Designing a nanobody against a phage gp6-like connector protein

How does a protein grip a helical surface where greasy side chains lie next to charged ones? Nonpolar groups gain from being covered, while charges pay to leave water unless they find a partner. That is the problem posed by this site on a phage gp6-like head-tail connector protein from Bacillales.

The target sequence: MNSDIITDELLEEFKDRMKISHSAEDESLKKLLFESYEELQDMCGEFSLETSVTGKGLVMERSRYVYNDATEFFEANFKTALMRLGFKNYLATRGISDGGEEV

The starting binder, a nanobody (VHH): QVQLQESGGGLVQAGGSLRLSCAASGSISSDNLMGWYRQAPGKQRELVAAILSDGRTSYANSVKGRFTISRDNAANTVYLQMNSLKPEDTAVYYCNVVDTINGRIEETYWGQGTQVTVSS

Predicted complex (target, then binder):
Amino acid sequence: MNSDIITDELLEEFKDRMKISHSAEDESLKKLLFESYEELQDMCGEFSLETSVTGKGLVMERSRYVYNDATEFFEANFKTALMRLGFKNYLATRGISDGGEEV
Amino acid sequence: QVQLQESGGGLVQAGGSLRLSCAASGSISSDNLMGWYRQAPGKQRELVAAILSDGRTSYANSVKGRFTISRDNAANTVYLQMNSLKPEDTAVYYCNVVDTINGRIEETYWGQGTQVTVSS
């Protein structure tokens, strides 16, 4: 139902990272990637998987941790990256991108 | 509950310098964003500079190269060194702290403001 957001290209990139060469888990892996994307947007603010390199990377890293039953370690291990993404998005809502002025 | 105490504002001639300080008292997490906003008469409040608890900084384009934000995490204190001041820098400067828990923004705190006036 939100599998359109998780492209086949992203799925294959994730499977390459995980060294998964079969398709038996493809649907469950797409669900996992989507759940990671939704959770990270709840944490860090909205971002596009198409344009946010950092956001996409974190989606894949969270998914790797969940897949390996290590979910409780993800936030601590990526605390700095999560904080930076969240504050980047926060500052953008305040009109600070590289030349942001408010009228 | 967090309280912010600003100091260092005043009157200065164009080309001069001022250093603003803001100390946060109370309990904040180790993961926060401290910053300075300013509001000139008749204008909206704007972000001037921000510094993350890990030291990463952001600046408005109008102050890059002239202003330097820094912080002392042990003292929960943020500073703004303002050099080469211009009349258009005249504003009330407000300290701001954005506190987080596990990367999520939870609370935002504001100081009372300190006046900076740059005479030509």

Every structure and every effect on binding here is computed by a model, not measured. Residues are numbered sequentially along each chain, not by an antibody scheme. Each design makes an edit to the best binder so far, called the parent, and is compared with it. The first parent is the starting nanobody, which cannot be placed on the target with confidence.

1. Q: Compare R56T with the parent: which is predicted to bind more tightly? A: Neither; they look equivalent. This CDR2 edit trades a long, positive side chain for a short, neutral one that only grazes the target's R84. With the parent's placement uncertain, there are no old contacts to compare. R56 stays.

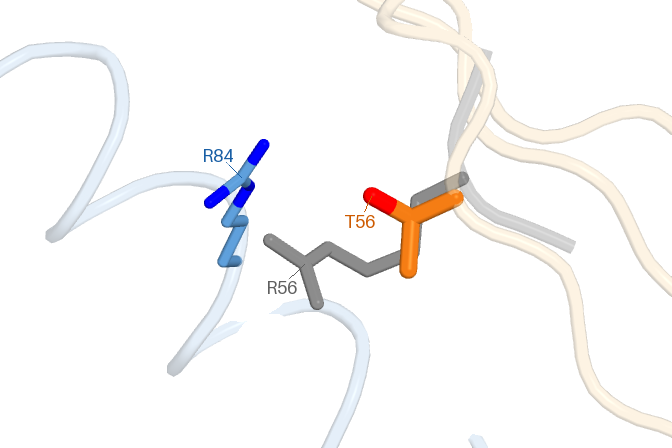
R56T near the target's R84, with the old side chain in gray, the new one in orange and the target in blue. Throughout, dashed lines are the polar contacts of just the one model drawn; only those that persist from model to model count as bonds in the text.

2. Q: Before R104Y goes on an order sheet, is it expected to hurt binding? A: Yes, predicted binding suffers. An aromatic ring replaces a positive charge in CDR3. Neither version settles convincingly on the target, so contacts cannot explain the loss. R104 stays.

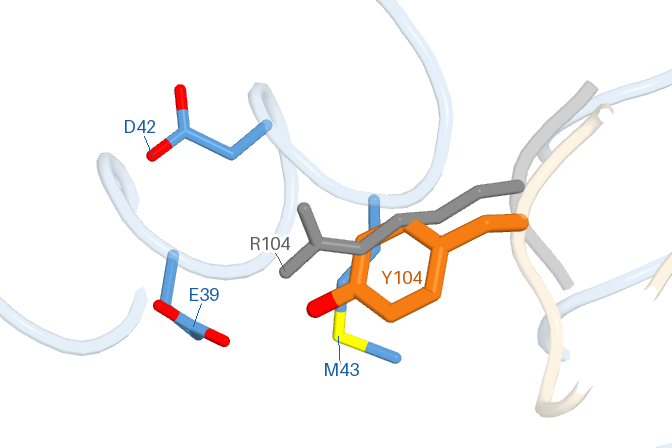
R104Y with the target's E39, D42 and M43.

3. Q: Is binding impaired by L33P? A: Yes, in the model it is. Proline restricts the backbone and removes its amide hydrogen, which may disturb CDR1. That is only a guess, since the binder's position is uncertain before and after. L33 is kept.

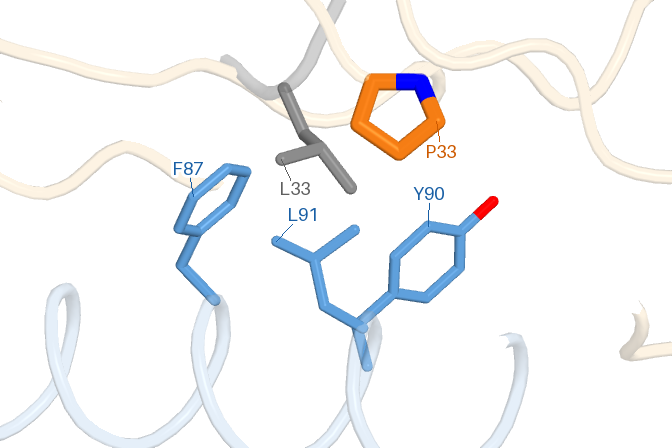
L33P with the target's F87, Y90 and L91.

4. Q: Does S58G tend to improve or spoil binding? A: It is predicted to improve it greatly. The binder now takes a definite position, with G58 of CDR2 just brushing the target's F87, L91 and I96. Such light contact hardly accounts for the gain. Perhaps removing serine's polar side chain lets CDR2 approach this nonpolar patch, or glycine permits a more suitable backbone shape. S58G becomes the parent.

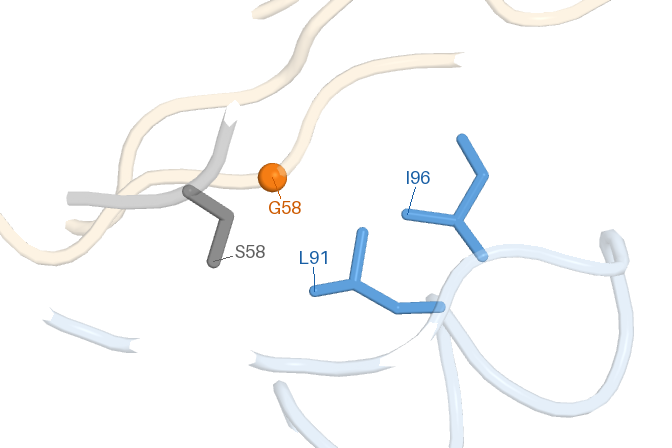
S58G with the target's L91 and I96.

5. Q: What is the likely effect of L52I? A: Likely no real change in predicted binding. At this CDR2 position, isoleucine lies against the target's M83, R84 and F87, just as leucine does. Elsewhere the binder's D31 gains packing with the target's K79, while its V98 and N102 slip off the target's Y90 and L82, respectively. Either aliphatic shape seems to serve, and L52 remains.

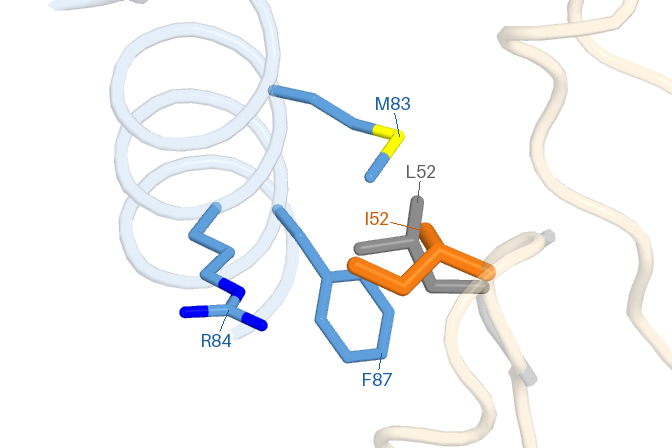
L52I with the target's M83, R84 and F87.

6. Q: Will the target be bound less tightly after L52H? A: Yes, less tightly, by prediction. Histidine still meets the target's M83 and F87 but loses leucine's contact with R84. A flat, polar ring probably fits this largely greasy spot less well than leucine or isoleucine. The parent keeps L52.

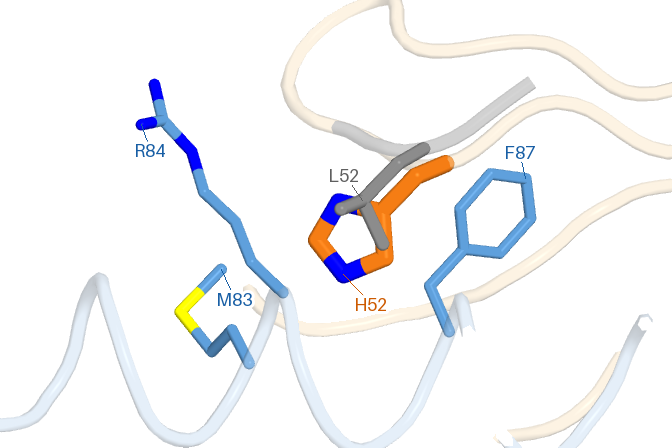
L52H with the target's M83, R84 and F87.

7. Q: Which is expected to bind more tightly, N96Y or the parent? A: The parent. Its N96, at the base of CDR3, forms a hydrogen bond with the target's Y90. Tyrosine rests against Y90 without that bond. Added bulk apparently does not repay the loss of a well-placed polar partner, and N96 stays.

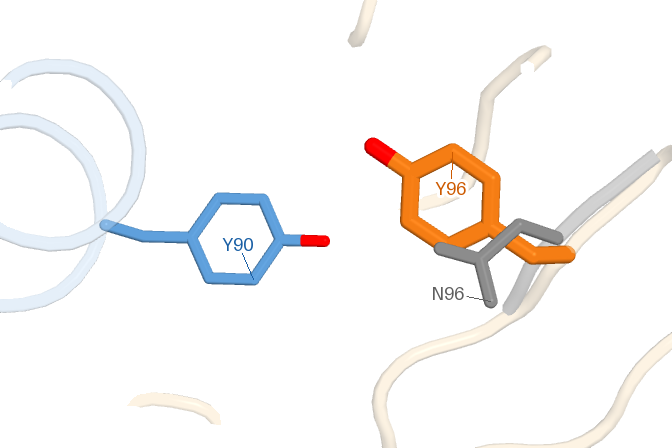
N96Y with the target's Y90.

8. Q: Suppose we order D54Y: should we expect it to hurt binding? A: Yes, modelled binding suffers. In CDR2, D54 touches the target's M83 and forms a salt bridge with its R84. Tyrosine keeps only the M83 contact, and the binder's L52 also loses touch with R84. A new salt bridge from the binder's R56 to the target's D98 does not make up the difference. R84 seems to want an acidic partner, so D54 is retained.

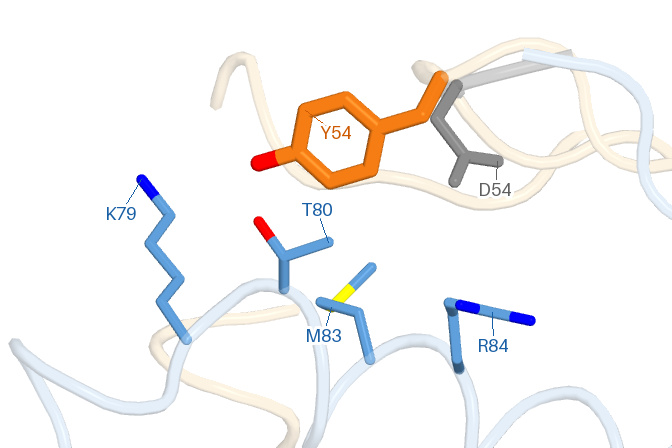
D54Y with the target's K79, T80, M83 and R84.

9. Q: Does I51F impair binding? A: Yes, the prediction is for severe impairment. I51 in CDR2 only skims the target's F87, and phenylalanine makes no lasting contact, yet the whole binder shifts. Its A50 leaves the target's F87, and its L52 leaves M83 and R84. Its L33 and T100 instead find the target's L91 and F87, respectively. I51 probably supports CDR2 from within, where a larger ring may not fit. The edit is dropped.

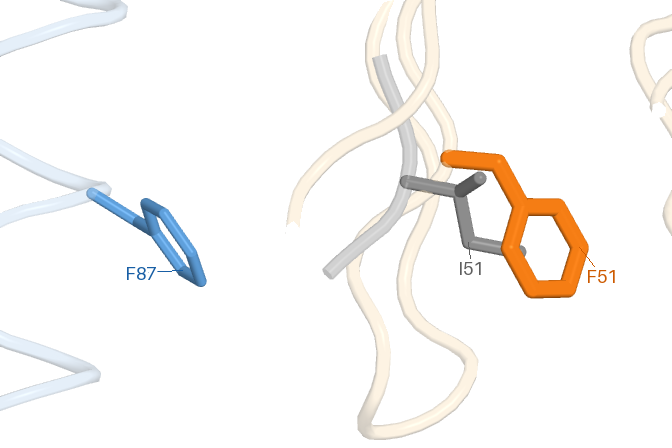
I51F with the target's F87.

10. Q: Would you say D31E improves or spoils binding? A: It improves it, according to the model. In CDR1, D31 touches the target's M83 and forms a salt bridge with its K79. Glutamate, longer by a methylene, keeps the M83 contact but gives up the bridge, and the binder's N102 gains a hydrogen bond to K79. The benefit may therefore be indirect, with the lysine better served by CDR3. S58G/D31E is the new parent.

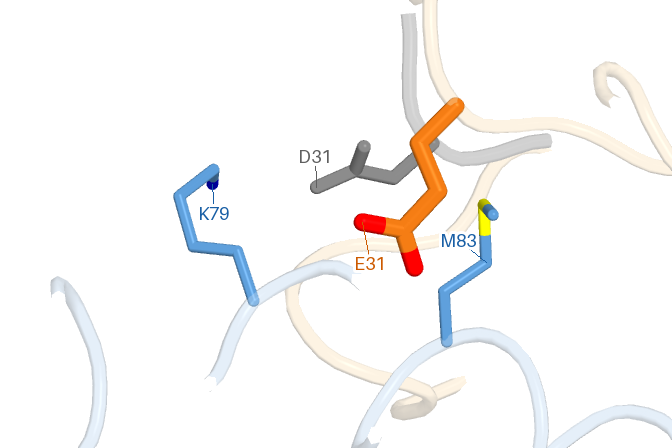
D31E with the target's K79 and M83.

11. Q: What is V98T likely to do? A: Likely a loss in predicted binding. The binder's V98, in CDR3, leans on the target's Y90; threonine, similar in shape but bearing a hydroxyl, holds no steady contact. Hydrogen bonds vanish too, from the binder's N96 to Y90 and from its N102 to the target's E75 and K79, although the binder's E31 now touches K79. A nonpolar side chain here seems to steady the loop. V98 stays.

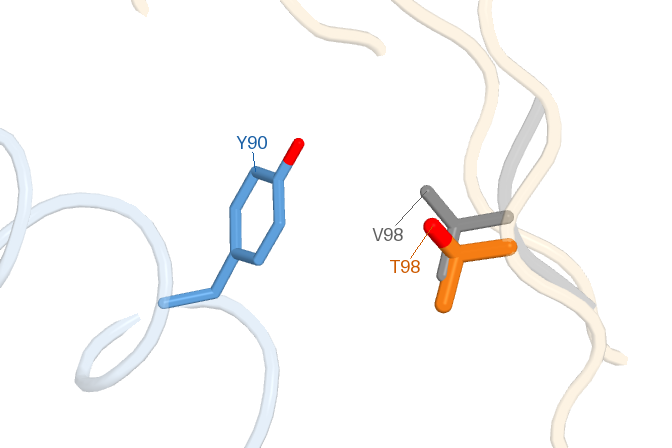
V98T with the target's Y90.

12. Q: Will the binder hold on less tightly after L33I? A: No, about equally tightly in the calculation. Both side chains nestle against the target's F87 and Y90 from CDR1. These aromatic rings appear to accept either branching pattern, though proline did poorly here in the starting binder. The parent keeps L33.

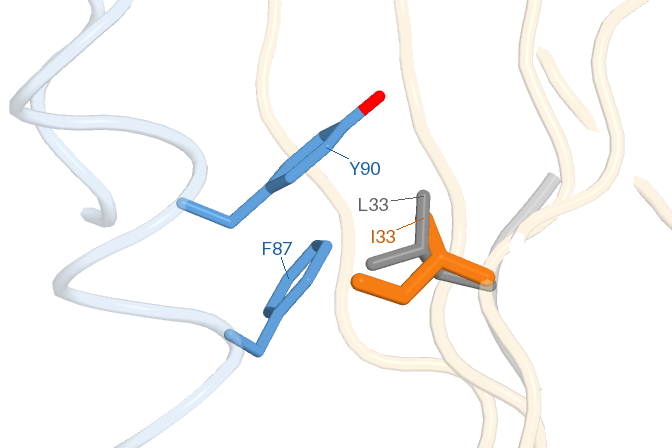
L33I with the target's F87 and Y90.

13. Q: Set G103F beside the parent: which has the stronger predicted binding? A: The parent does. G103 in CDR3 lightly brushes the target's M43, C44, L82, M83 and G86, whereas phenylalanine presses against M43, K79, L82 and M83. The binder's E31 gains packing and a salt bridge with the target's K79, and its R104 a bridge with the target's E39. But the binder's N102 loses its hold on E75, K79 and L82. The ring plausibly displaces that neighbor, so more contact need not mean a better fit. G103 stays.

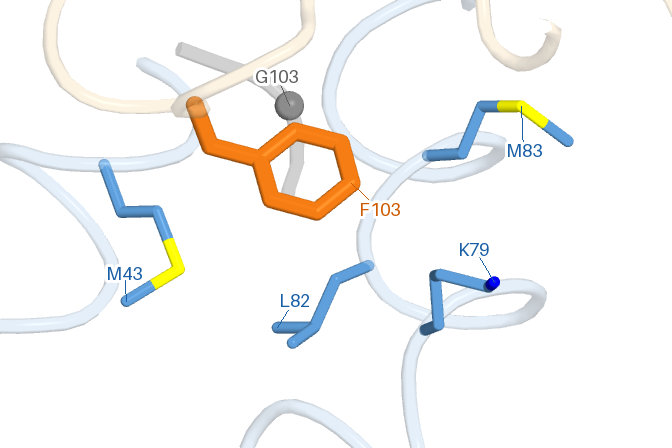
G103F with the target's M43, K79, L82 and M83, the old binder laid onto the new pose.

14. Q: If I105R were ordered, would we expect binding to suffer? A: Yes, it is predicted to weaken. I105 in CDR3 sits against the target's Y90, while arginine finds no stable partner. The binder's N102 loses its hydrogen bonds to the target's E75 and K79, and its R104 loses one to the backbone of the target's D42. The binder's E31 now touches and pairs with K79, and its I101 meets the target's M83, but these do not compensate. Losing a nonpolar anchor probably rearranges the loop. I105 is kept.

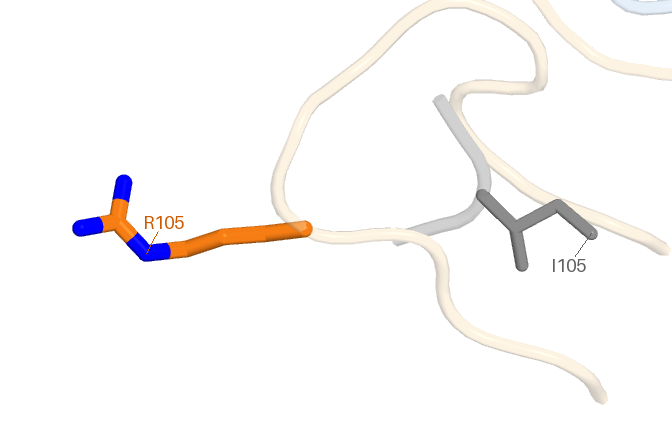
I105R, with the old binder laid onto the new pose and no target residue close enough to be drawn.

15. Q: Is binding impaired by E31N? A: Yes, computed binding falls. Asparagine touches the target's M83 as glutamate does, but the hydrogen bond from the binder's N102 to the target's K79 disappears. That bond is also absent with aspartate, which suggests that length matters here, perhaps along with charge. E31 stays.

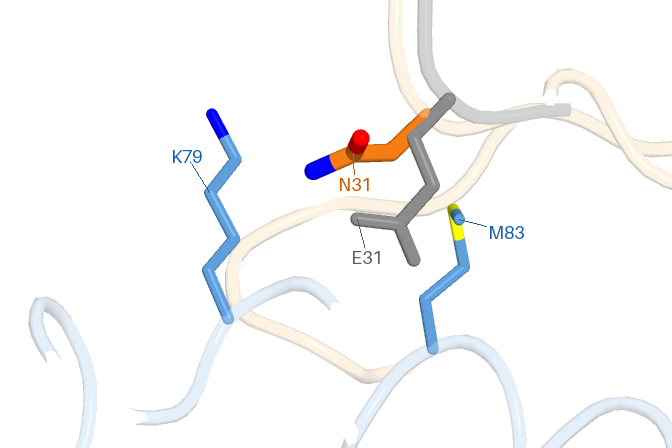
E31N with the target's K79 and M83.

16. Q: Does T57A tend to help or harm binding? A: It seems to do neither in the model. T57 in CDR2 makes glancing contact with the target's F87 and D98, and alanine with the target's F87 and G100. Threonine's hydroxyl and extra methyl apparently add little at this edge of the interface. The parent is unchanged.

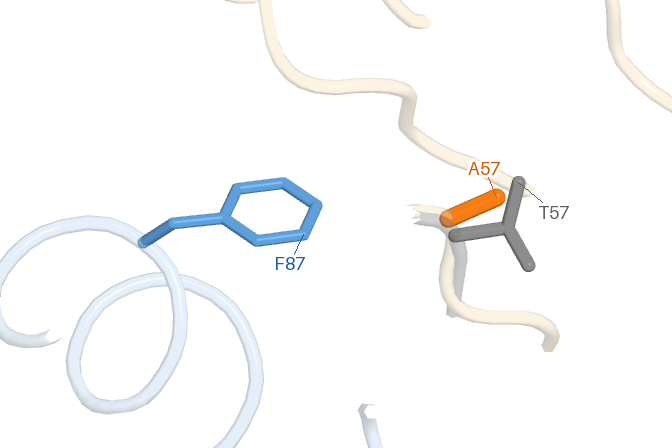
T57A with the target's F87.

17. Q: What should we expect from E31M? A: A likely loss in predicted binding. Methionine keeps glutamate's contact with the target's M83 and adds its K79. The binder's T57 gains a backbone-to-backbone hydrogen bond with the target's G99, and its R104 a salt bridge with the target's E39. However, R104 lets go of the backbone of the target's D42, and the binder's N102 again loses its bond to K79. Length alone seems insufficient: of the residues tried at 31, only glutamate, both long and acidic, accompanies that bond. E31 is retained.

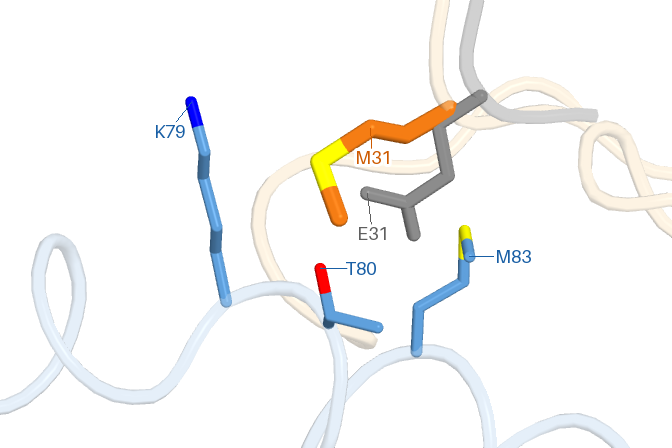
E31M with the target's K79, T80 and M83.

18. Q: Is the target held less tightly after N102W? A: Yes, less tightly in the prediction. N102 in CDR3 forms hydrogen bonds with the target's E75 and K79 and touches L82. Tryptophan lies against the same residues without those bonds. A small amide can both donate and accept, so it probably suits an acid and a lysine better than a bulky ring does. N102 stays.

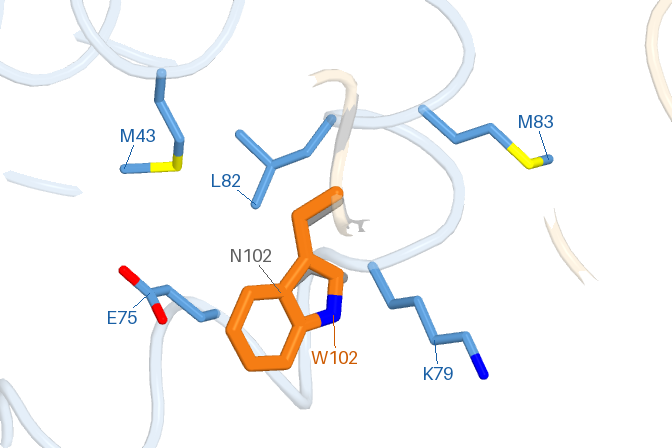
N102W with the target's M43, E75, K79, L82 and M83.

19. Q: Between L52E and the parent, which is predicted to bind more tightly? A: The parent, by a wide margin. Leucine rests on the target's M83, R84 and F87; with glutamate, the binder can no longer be placed reliably. An acid might seem a good match for R84, but burying it beside M83 and F87 is probably too costly. This fits isoleucine being tolerated and histidine doing poorly. L52 stays.

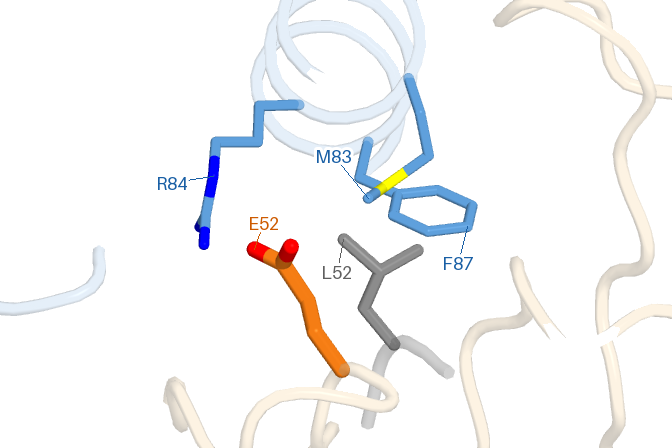
L52E with the target's M83, R84 and F87.

The best design overall is S58G/D31E. It is predicted to bind far better than the starting nanobody, though its modelled interface is only moderately certain.

Its sequence: QVQLQESGGGLVQAGGSLRLSCAASGSISSENLMGWYRQAPGKQRELVAAILSDGRTGYANSVKGRFTISRDNAANTVYLQMNSLKPEDTAVYYCNVVDTINGRIEETYWGQGTQVTVSS

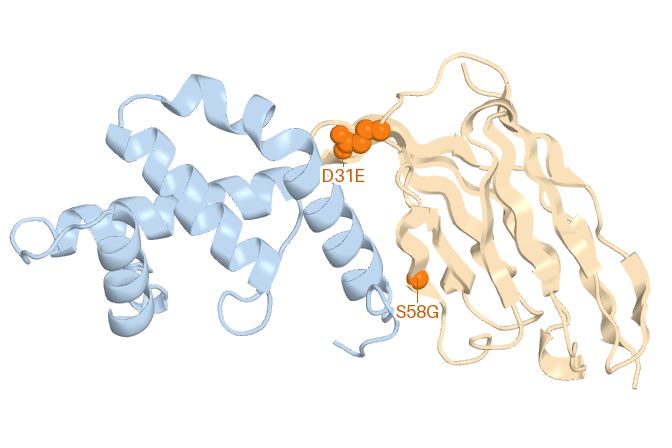
The whole final complex, with the target in pale blue, the binder in pale orange and the side chains that differ from the start as orange spheres.

So what does this target want? The predictions favor aliphatic side chains over its M83, F87 and Y90: leucine or isoleucine at binder positions 33 and 52, with V98 and I105 against Y90. The binder's A50 also meets F87. From the framework, its Y37 hydrogen-bonds to the target's Y90 and R94, and its L47 touches those residues and I96, but none of these binder positions is tested.

Around that core, the predictions favor specific polar partners: the binder's D54 for the target's R84, its N96 for Y90, and its N102 for E75 and K79, seemingly helped by glutamate at binder position 31. The binder's R104 pairs with the target's D42 and touches M43. Glycine is favored at binder positions 58 and 103, and isoleucine at 51, while 57 tolerates alanine. The binder's R56 rests on the target's R84 and F87 despite the like charge, and its value remains unclear.

The predictions argue against polar or charged replacements at binder positions 52, 98 and 105, proline at 33, and aromatic rings that replace a polar partner or may crowd a loop, as at 51, 54, 96, 102, 103 and 104. Above all, they favor keeping CDR2 seated on the target's M83, R84 and F87 and preserving CDR3's hydrogen bonds over simply adding contacts.